# Designing a minibinder for a Bacteroidota peptidase C58 protein

The target is a peptidase C58 YopT-type domain-containing protein from Bacteroidota.

Target sequence: MVTKNWKNTTATHPNGVCEAATSIWLQQIATNGIVGANSIVATDCDVLQAKCENGTYTWAVDLIDLLGASNATFDAFNGPTINTKQDMLNVLKSMNDNNFRFISATNQGGNGHATALYKFQGTIYFFDPNYAIYSIGTLQSELDLLANQIMSNLSPWTGIAVRLGEMLN

Starting minibinder: MPETLKDLLRRLPKGQRVAIFSAYDPRRALAAPVSDELLDRFPDDDVVEAEQTPEGYWRITIDDKEGRR

Folding the sequences together gives this model.
């Protein structure tokens, strides 16, 4: 499993920027491809995250607005809830080329965390704005390692949900 | 008399970008181009409001009957 450290050292938003960074990462993939997505600008993250937190917008609204003008589909009406590692493994196995997954993690009473998956040309990328961008192939042992890593990263939260998307580029 | 989402989408060109939001749950939303598949996705839901954004996609809020279960 290859790990590229990602840290938004220029973001200044007091509650963090995880939903904004994840949404911008997906929007950058839709616009510029996976290579371009690794250059997320922190100042855009601060503004977008503030919109999420003022009570007018939610995680889905912000991603939908970013993707609304982009060549992608995203369905946040339905999708799996993750209770076990096997649930996450099933999500990874279900991904086709150009699929992405928005993964929200929440606790009672507030905003939680946002991460994402993207599959392109036999590589699955996992973006966690608190840690890194992870990449793996699709061998069963690689999927098992990534599922363990995702569940470990999301262990502080209990309300883990996955929503389905596709890049049409 | 309220317009259904299906009737609104039929009036839009195929490929027109839309963003569809539930009136009951702001986390329930969808972005897609108008297609025959999308027309059948919400067969019974009424439009609460709709506007075309400056970016050119339509933002549509629906009375999401499934979300009331």
């Amino acid at each position: 499993m290859v790990t590229k450290n990602w840290k938004n050292t220029t973001a200044t938003h007091p509650n963090g920027v995880c939903e904004a960074a994840t949404s911008i990462w997906l929007q950058q993939i839709a616009t510029n491809g996976i290579v371009g997505a690794n250059s997320i600008v922190a100042t855009d993250c601060d503004v977008l995250q503030a919109k999420c937190e003022n009570g007018t917008y939610t995680w889905a609204v912000d991603l939908i607005d970013l993707l609304g003008a982009s060549n992608a589909t995203f369905d946040a009406f339905n999708g799996p809830t993750i209770n076990t590692k096997q649930d996450m493994l099933n999500v990874l196995k279900s991904m086709n080329d150009n699929n992405f997954r928005f993964i929200s993690a929440t606790n009672q009473g507030g905003n939680g965390h946002a991460t994402a998956l993207y599959k392109f040309q036999g590589t699955i990328y996992f973006f966690d704005p608190n840690y890194a961008i992870y990449s793996i192939g699709t061998l069963q042992s690689e999927l098992d390692l990534l599922a363990n890593q995702i569940m470990s990263n999301l262990s502080p939260w209990t309300g883990i949900a996955v929503r389905l998307g596709e890049m049409l580029n | 008399m309220p317009e259904t989402l299906k009737d609104l989408l039929r009036r839009l060109p195929k490929g027109q970008r839309v963003a569809i939001f539930s009136a009951y749950d702001p986390r329930r939303a969808l972005a897609a181009p108008v297609s025959d598949e999308l027309l059948d996705r919400f067969p019974d839901d009424d439009v609460v409001e709709a506007e075309q954004t400056p970016e050119g996609y339509w933002r549509i809020t629906i009375d999401d009957k499934e979300g009331r279960r």

All structures and binding outcomes described here are computed predictions, and none has been measured.

## The binder's loops and first strands

Round 1. Binder Glu66 sits in a loop and has no steady contact with the target. What does changing glutamate 66 to aspartate do?

Result: Predicted affinity stays about the same, and the starting sequence remains the working design. The shorter acid finds no lasting partner either.

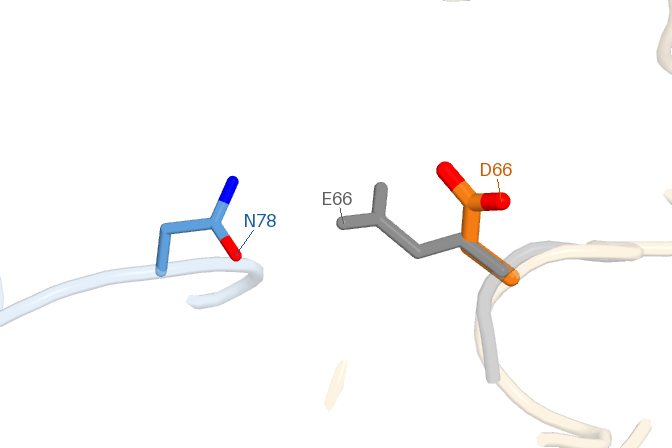
Binder glutamate 66 to aspartate near target Asn78, with the old side chain gray, the new one orange and the target blue. These views use one predicted model apiece and draw its polar contacts as dashes; only those that persist from model to model count as bonds in the text.

Round 2. What if the same unengaged position loses its charge, changing glutamate 66 to leucine?

Result: Computed binding is essentially unchanged, so Glu66 stays. Leucine also makes no steady contact, suggesting that this position contributes little to the interface.

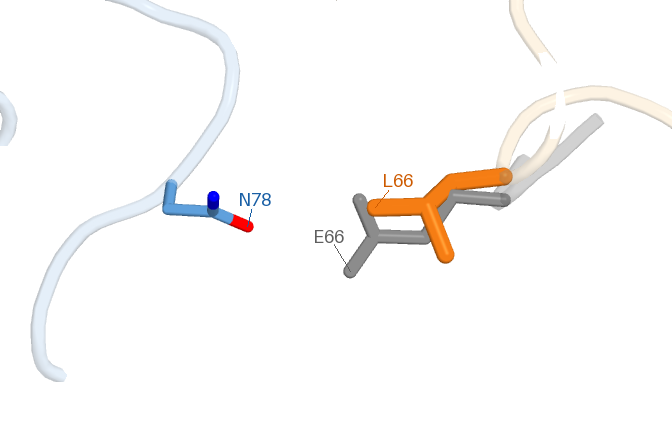
Binder glutamate 66 to leucine, with target Asn78.

Round 3. Binder loop residues Arg27 and Phe42 rest against target Thr58 and Phe77, respectively. What follows from changing arginine 27 to isoleucine and phenylalanine 42 to aspartate?

Result: The modelled interaction gets much weaker, and both substitutions are dropped. Ile27 lies against target Trp59, while Asp42 has no steady contact. Losing an aromatic partner for target Phe77 may be costly, though either substitution could be responsible.

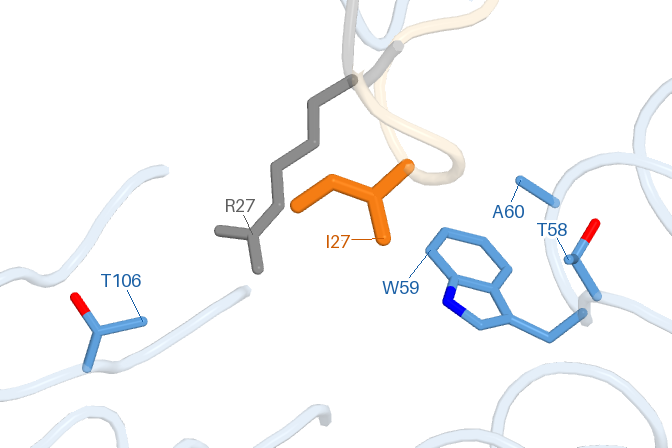
Binder arginine 27 to isoleucine, with target Thr58, Trp59 and Ala60.

Round 4. On the binder's first strand, Arg17 hydrogen-bonds to the backbone of target Leu67, Gly68, Ser70 and Ala72, while Ile20 grazes target Phe77. How does the design fare on changing arginine 17 to leucine and isoleucine 20 to tryptophan?

Result: Predicted affinity decreases sharply, and the working design stands. The variant cannot be placed reliably, so its contacts are unknown. Leucine's side chain cannot donate hydrogen bonds, and tryptophan may be too bulky.

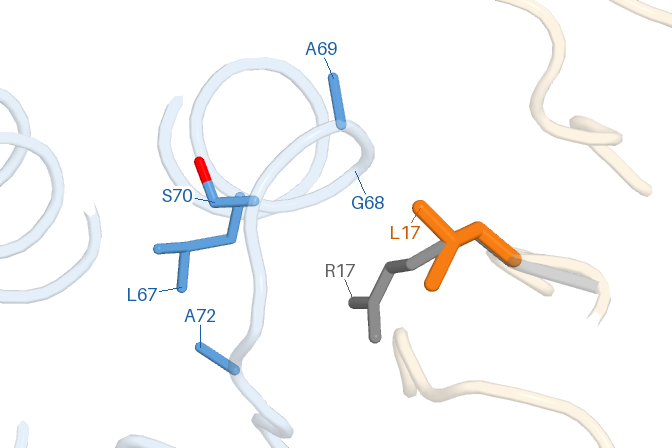
Binder arginine 17 to leucine, laid onto the earlier design's pose, with target Leu67, Gly68, Ser70 and Ala72.

Round 5. Binder Arg17 bonds to the target backbone, and Leu30, on the second strand, lies against target Asp75 and Phe77. What happens on changing arginine 17 to methionine and leucine 30 to threonine?

Result: Computed binding goes down steeply, and neither substitution is kept. Both new residues only skim the target, and binder Arg28 loses its hydrogen bond to the target's Phe77 backbone. Lost bonds and looser packing probably both contribute.

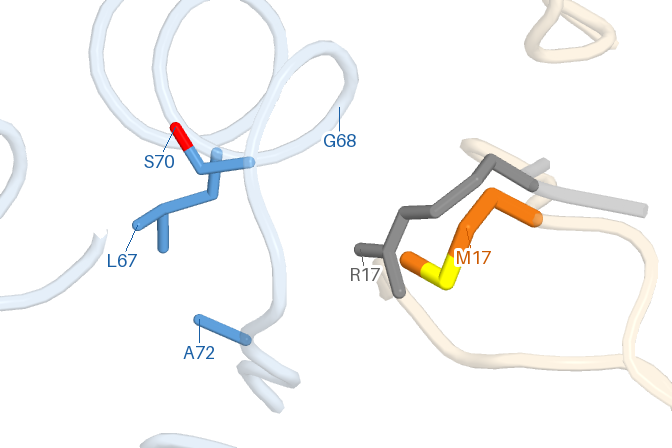
Binder arginine 17 to methionine, with target Leu67, Gly68, Ser70 and Ala72.

## Around target Phe77 and the Ile64 helix

Round 6. Binder Ser22, on the first strand, brushes target Phe77, while binder Phe42 sits against it. What is the effect of changing serine 22 to threonine and phenylalanine 42 to methionine?

Result: The modelled interaction gets far weaker, and the pair is discarded. No dependable bound arrangement emerges, so contacts cannot explain the loss. Flexible methionine may be a poor substitute for a flat ring.

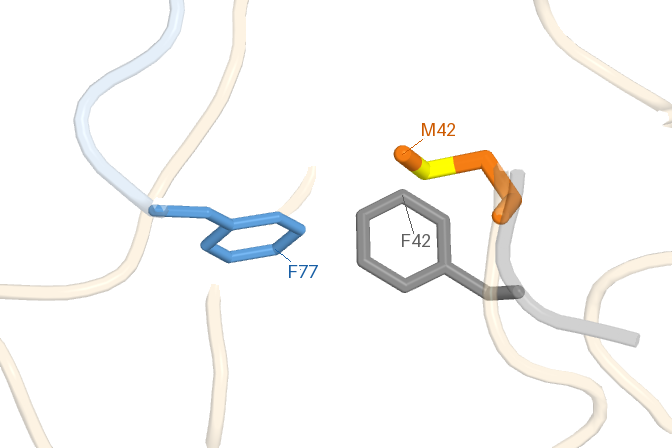
Binder phenylalanine 42 to methionine, with target Phe77.

Round 7. Binder Ala19, on the first strand, lightly touches target Ile64, and binder loop residue Asp64 just reaches target Phe77. What comes of changing alanine 19 to tryptophan and aspartate 64 to glycine?

Result: Predicted affinity decreases, leaving the working design as it is. Trp19 covers target Ile64, Asp65 and Gly68, but Gly64 has no steady contact. Binder Ala29 and Pro33 lose their packing against target Ile64 and Leu168, and binder Tyr57 loses its hydrogen bond to target Asp65. The large ring may gain its contacts by displacing others.

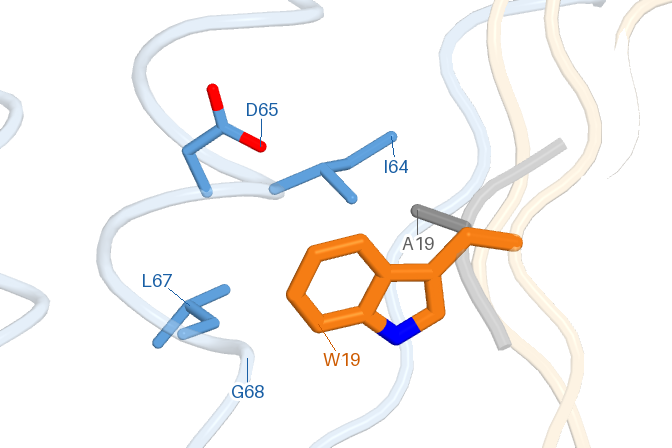
Binder alanine 19 to tryptophan, with target Ile64, Asp65 and Gly68.

Round 8. Binder Phe21, on the first strand, meets Val61 and Ile64 of the target helix, while binder Leu30 meets target Asp75 and Phe77. What about changing phenylalanine 21 to alanine and leucine 30 to phenylalanine?

Result: Computed binding goes down a long way, and both are set aside. The binder's placement becomes uncertain. Alanine may leave a hydrophobic patch uncovered, and phenylalanine may fit leucine's space poorly.

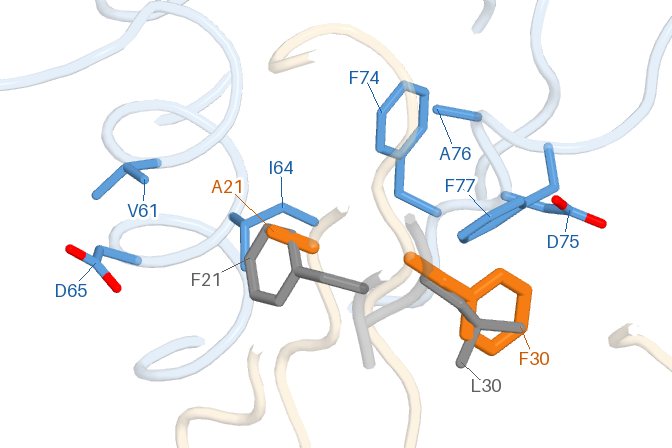
Binder phenylalanine 21 to alanine and leucine 30 to phenylalanine, with target Val61, Ile64, Asp75 and Phe77.

Round 9. Binder Arg17 bonds to backbone around the end of the target helix, and binder Leu30 contacts target Asp75 and Phe77. What does changing arginine 17 to lysine and leucine 30 to phenylalanine bring?

Result: Predicted affinity decreases greatly, so the variant is dropped. Lys17 bonds to the backbone of target Ala69 and touches Ser70, while Phe30 keeps leucine's partners. Phe30 is shared with the previous round, making it a suspect, but neither round isolates it.

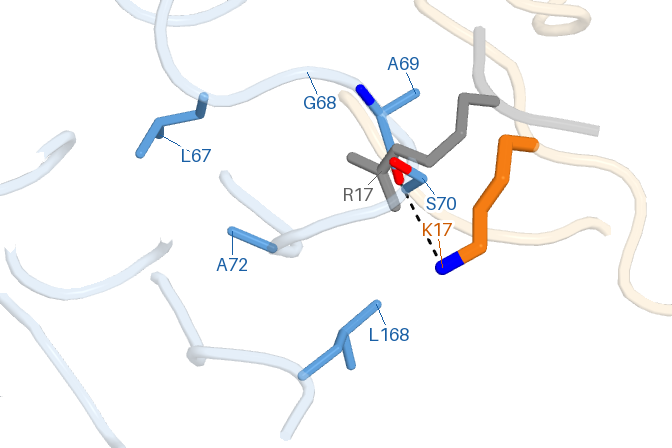
Binder arginine 17 to lysine, with target Leu67, Gly68, Ala69, Ser70 and Ala72.

Round 10. Binder Ile20 grazes target Phe77, and binder Leu30 rests on that ring and target Asp75. What happens when both shrink, isoleucine 20 to valine and leucine 30 to valine?

Result: The modelled interaction gets weaker, and neither valine is retained. Both keep the old partners, so the contacts offer no clear explanation.

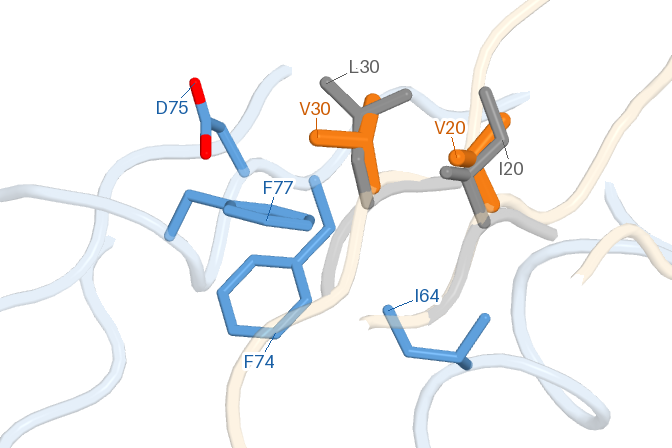
Binder isoleucine 20 to valine and leucine 30 to valine, with target Asp75 and Phe77.

Round 11. Ile62, on the binder's fourth strand, makes only glancing contact with target Phe77. How does changing isoleucine 62 to asparagine turn out?

Result: Computed binding goes down, and Ile62 stays. Asn62 has no steady target contact, binder Arg28 loses its bond to the target's Phe77 backbone, and binder Phe42 no longer rests on that ring. Isoleucine probably helps hold these neighbours in position.

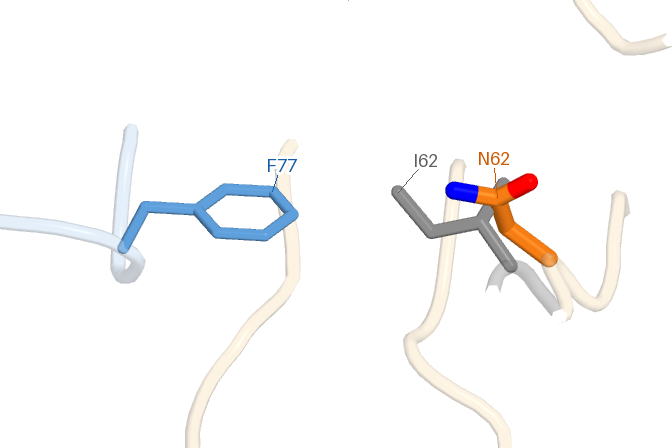
Binder isoleucine 62 to asparagine, with target Phe77.

Round 12. On the binder's fourth strand, Tyr57 hydrogen-bonds to target Asp65 and lies against target Gly68, while Arg59 forms a salt bridge with that same aspartate. What follows from changing tyrosine 57 to arginine and arginine 59 to asparagine?

Result: Predicted affinity decreases, and the working design holds. Arg57 takes over the salt bridge, and Asn59 has no steady partner. Binder Arg27 gains contact with target Trp59, but binder Arg17 loses its bond to target Ser70 and binder Pro33 leaves target Leu168. The relocated charge apparently cannot replace the original pair.

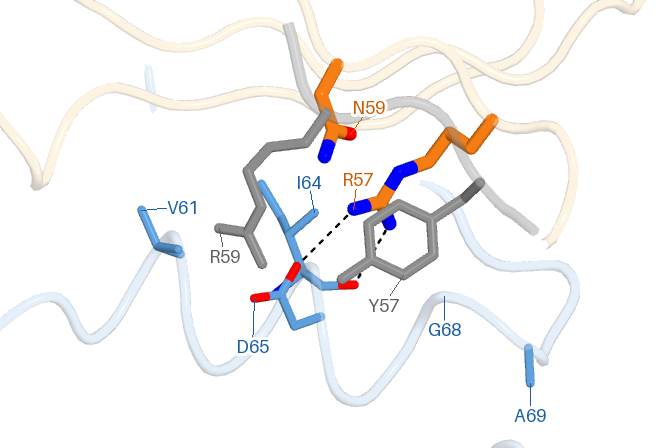
Binder tyrosine 57 to arginine and arginine 59 to asparagine, with target Asp65 and Gly68.

Round 13. Binder Leu30 sits against target Asp75 and Phe77. What does changing leucine 30 to arginine do?

Result: The modelled interaction gets much weaker, and arginine is rejected. There is no trustworthy pose to inspect. Despite the nearby target acid, this site seems to need a snug hydrophobic side chain more than a positive charge.

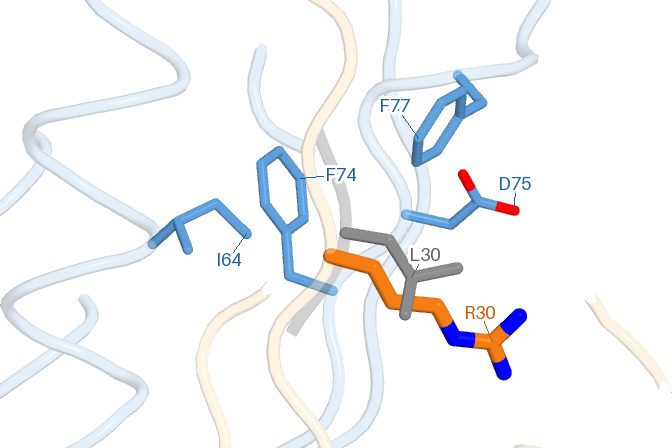
Binder leucine 30 to arginine, with target Phe74, Asp75 and Phe77.

Round 14. At the same contact with target Asp75 and Phe77, what about changing binder leucine 30 to valine alone?

Result: Computed binding goes down sharply, so Leu30 remains. Valine touches the same residues, but its shorter, beta-branched shape may fill the space less well. The contacts do not explain why the loss is milder alongside Val20 in round 10.

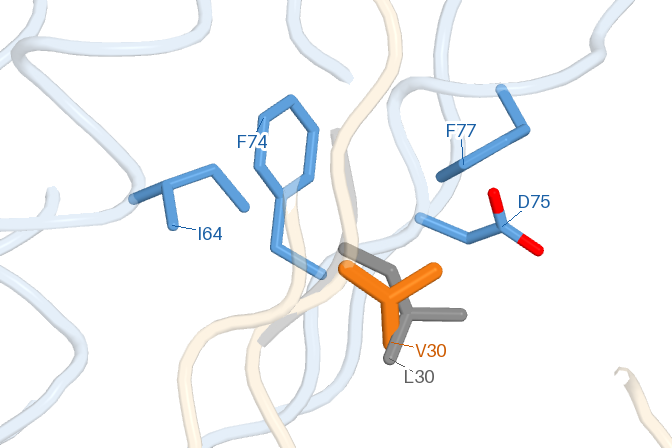
Binder leucine 30 to valine, with target Phe74, Asp75 and Phe77.

## The target helix and its flanking loops

Round 15. Binder Phe21 covers target Val61 and Ile64, and binder loop residue Glu55 brushes target Ala69. What comes of changing phenylalanine 21 to methionine and glutamate 55 to glutamine?

Result: Predicted affinity holds roughly level, and the pair is not adopted. Met21 only skims target Val61, Ile64 and Asp65, while Gln55 settles against target Ala69. A loss at one site may offset a gain at the other.

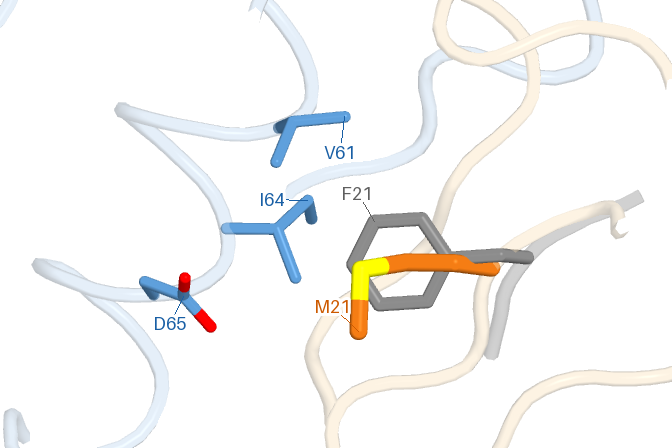
Binder phenylalanine 21 to methionine, with target Val61, Ile64 and Asp65.

Round 16. Binder Arg17 bonds to the backbone of target Leu67, Gly68, Ser70 and Ala72. Ala31, on the binder's second strand, touches target Ile64 and pairs backbone to backbone with target Phe74. What happens on changing arginine 17 to lysine and alanine 31 to leucine?

Result: The modelled interaction gets stronger, and both substitutions enter the working design. Leu31 keeps alanine's contacts and also reaches target Leu67 and Gly68, while Lys17 bonds to the backbone of target Ser70 and Ala72. Binder Arg27 gains contact with target Trp59, although binder Arg28 loses its bond to target Phe77, and binder Ala29 and Pro33 lose packing. Fuller hydrophobic coverage of the helix is a plausible reason, but leucine is not tested alone.

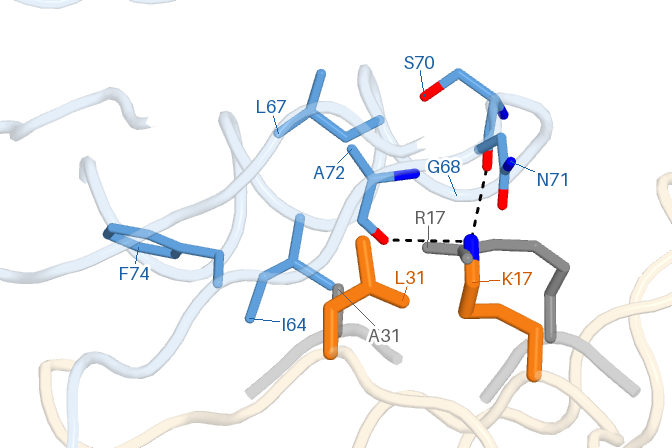
Binder arginine 17 to lysine and alanine 31 to leucine, with target Ile64, Leu67, Gly68, Ser70, Ala72 and Phe74.

Round 17. Binder Asp64 only just reaches target Phe77. What is the effect of changing aspartate 64 to glutamate?

Result: Computed binding goes up, and Glu64 is carried forward. It lies against target Phe77, and binder Arg28 regains its hydrogen bond to that residue's backbone. With the charge unchanged, the extra methylene probably supplies useful reach.

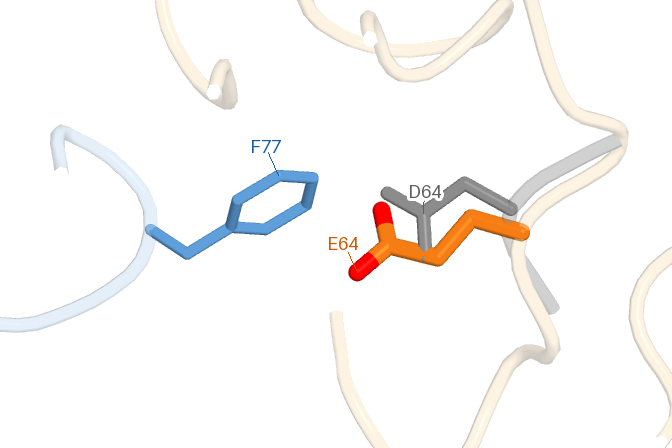
Binder aspartate 64 to glutamate, with target Phe77.

Round 18. Binder Lys17 bonds to the backbone of target Ser70 and Ala72, and binder Arg27 rests on target Trp59. How does the design fare on changing lysine 17 to arginine and arginine 27 to asparagine?

Result: Predicted affinity increases, and the working design takes both. Arg17 keeps lysine's partners, adding packing and a backbone hydrogen bond at target Asn71. Asn27 bonds to the backbone of target Tyr57, Trp59 and Ala60 and nestles against target Thr58, Trp59 and Ala60. Both side chains appear suited to exposed backbone, though their contributions cannot be separated.

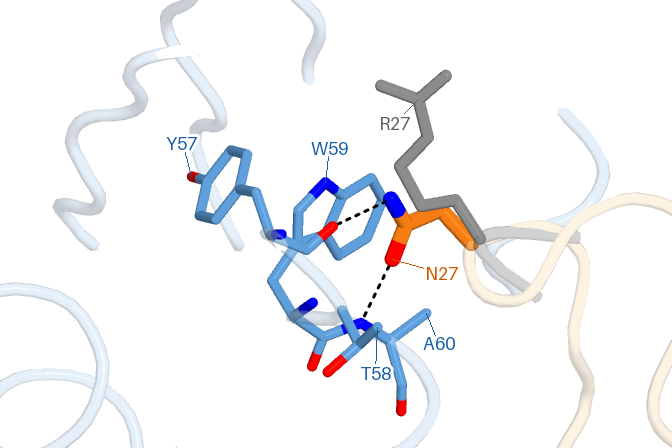
Binder arginine 27 to asparagine, with target Tyr57, Thr58, Trp59 and Ala60.

## The whole interface

The best design comes from round 18, with predicted affinity far above the start. It carries arginine 27 to asparagine, alanine 31 to leucine and aspartate 64 to glutamate, with the original Arg17 restored.

Final sequence: MPETLKDLLRRLPKGQRVAIFSAYDPNRALLAPVSDELLDRFPDDDVVEAEQTPEGYWRITIDEKEGRR

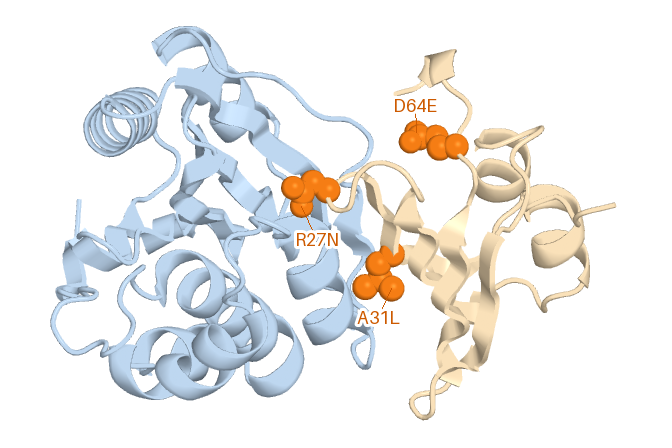
The final complex, with the target pale blue, the binder pale orange and side chains that differ from the start as orange spheres.

The predictions favor a binder whose second strand pairs, through positions 29 and 31, with the backbone of target Phe74, Ala76 and Phe77. Beside this pairing, hydrophobic binder residues Phe21 and Leu31 cover the target helix around Ile64. Target Phe77 is best surrounded by leucine at binder position 30, an aromatic ring at 42 and the longer acid at 64, with Ile20 alongside and Ile62 as likely support.

At the edges, the predictions favor side chains that hydrogen-bond to target backbone: binder Arg17, Asn27 and Arg28. Binder Arg41 and Arg59 supply positive charges for target Asp75 and Asp65, while position 66 tolerates both substitutions tried.

The clearest things to avoid are shrinking or charging binder Leu30 and making Ile62 polar. Paired substitutions argue, less conclusively, against hydrophobic residues at binder position 17, tryptophan at 19 or 20, alanine at 21, removing the ring at 42, and moving the positive charge from 59 to 57.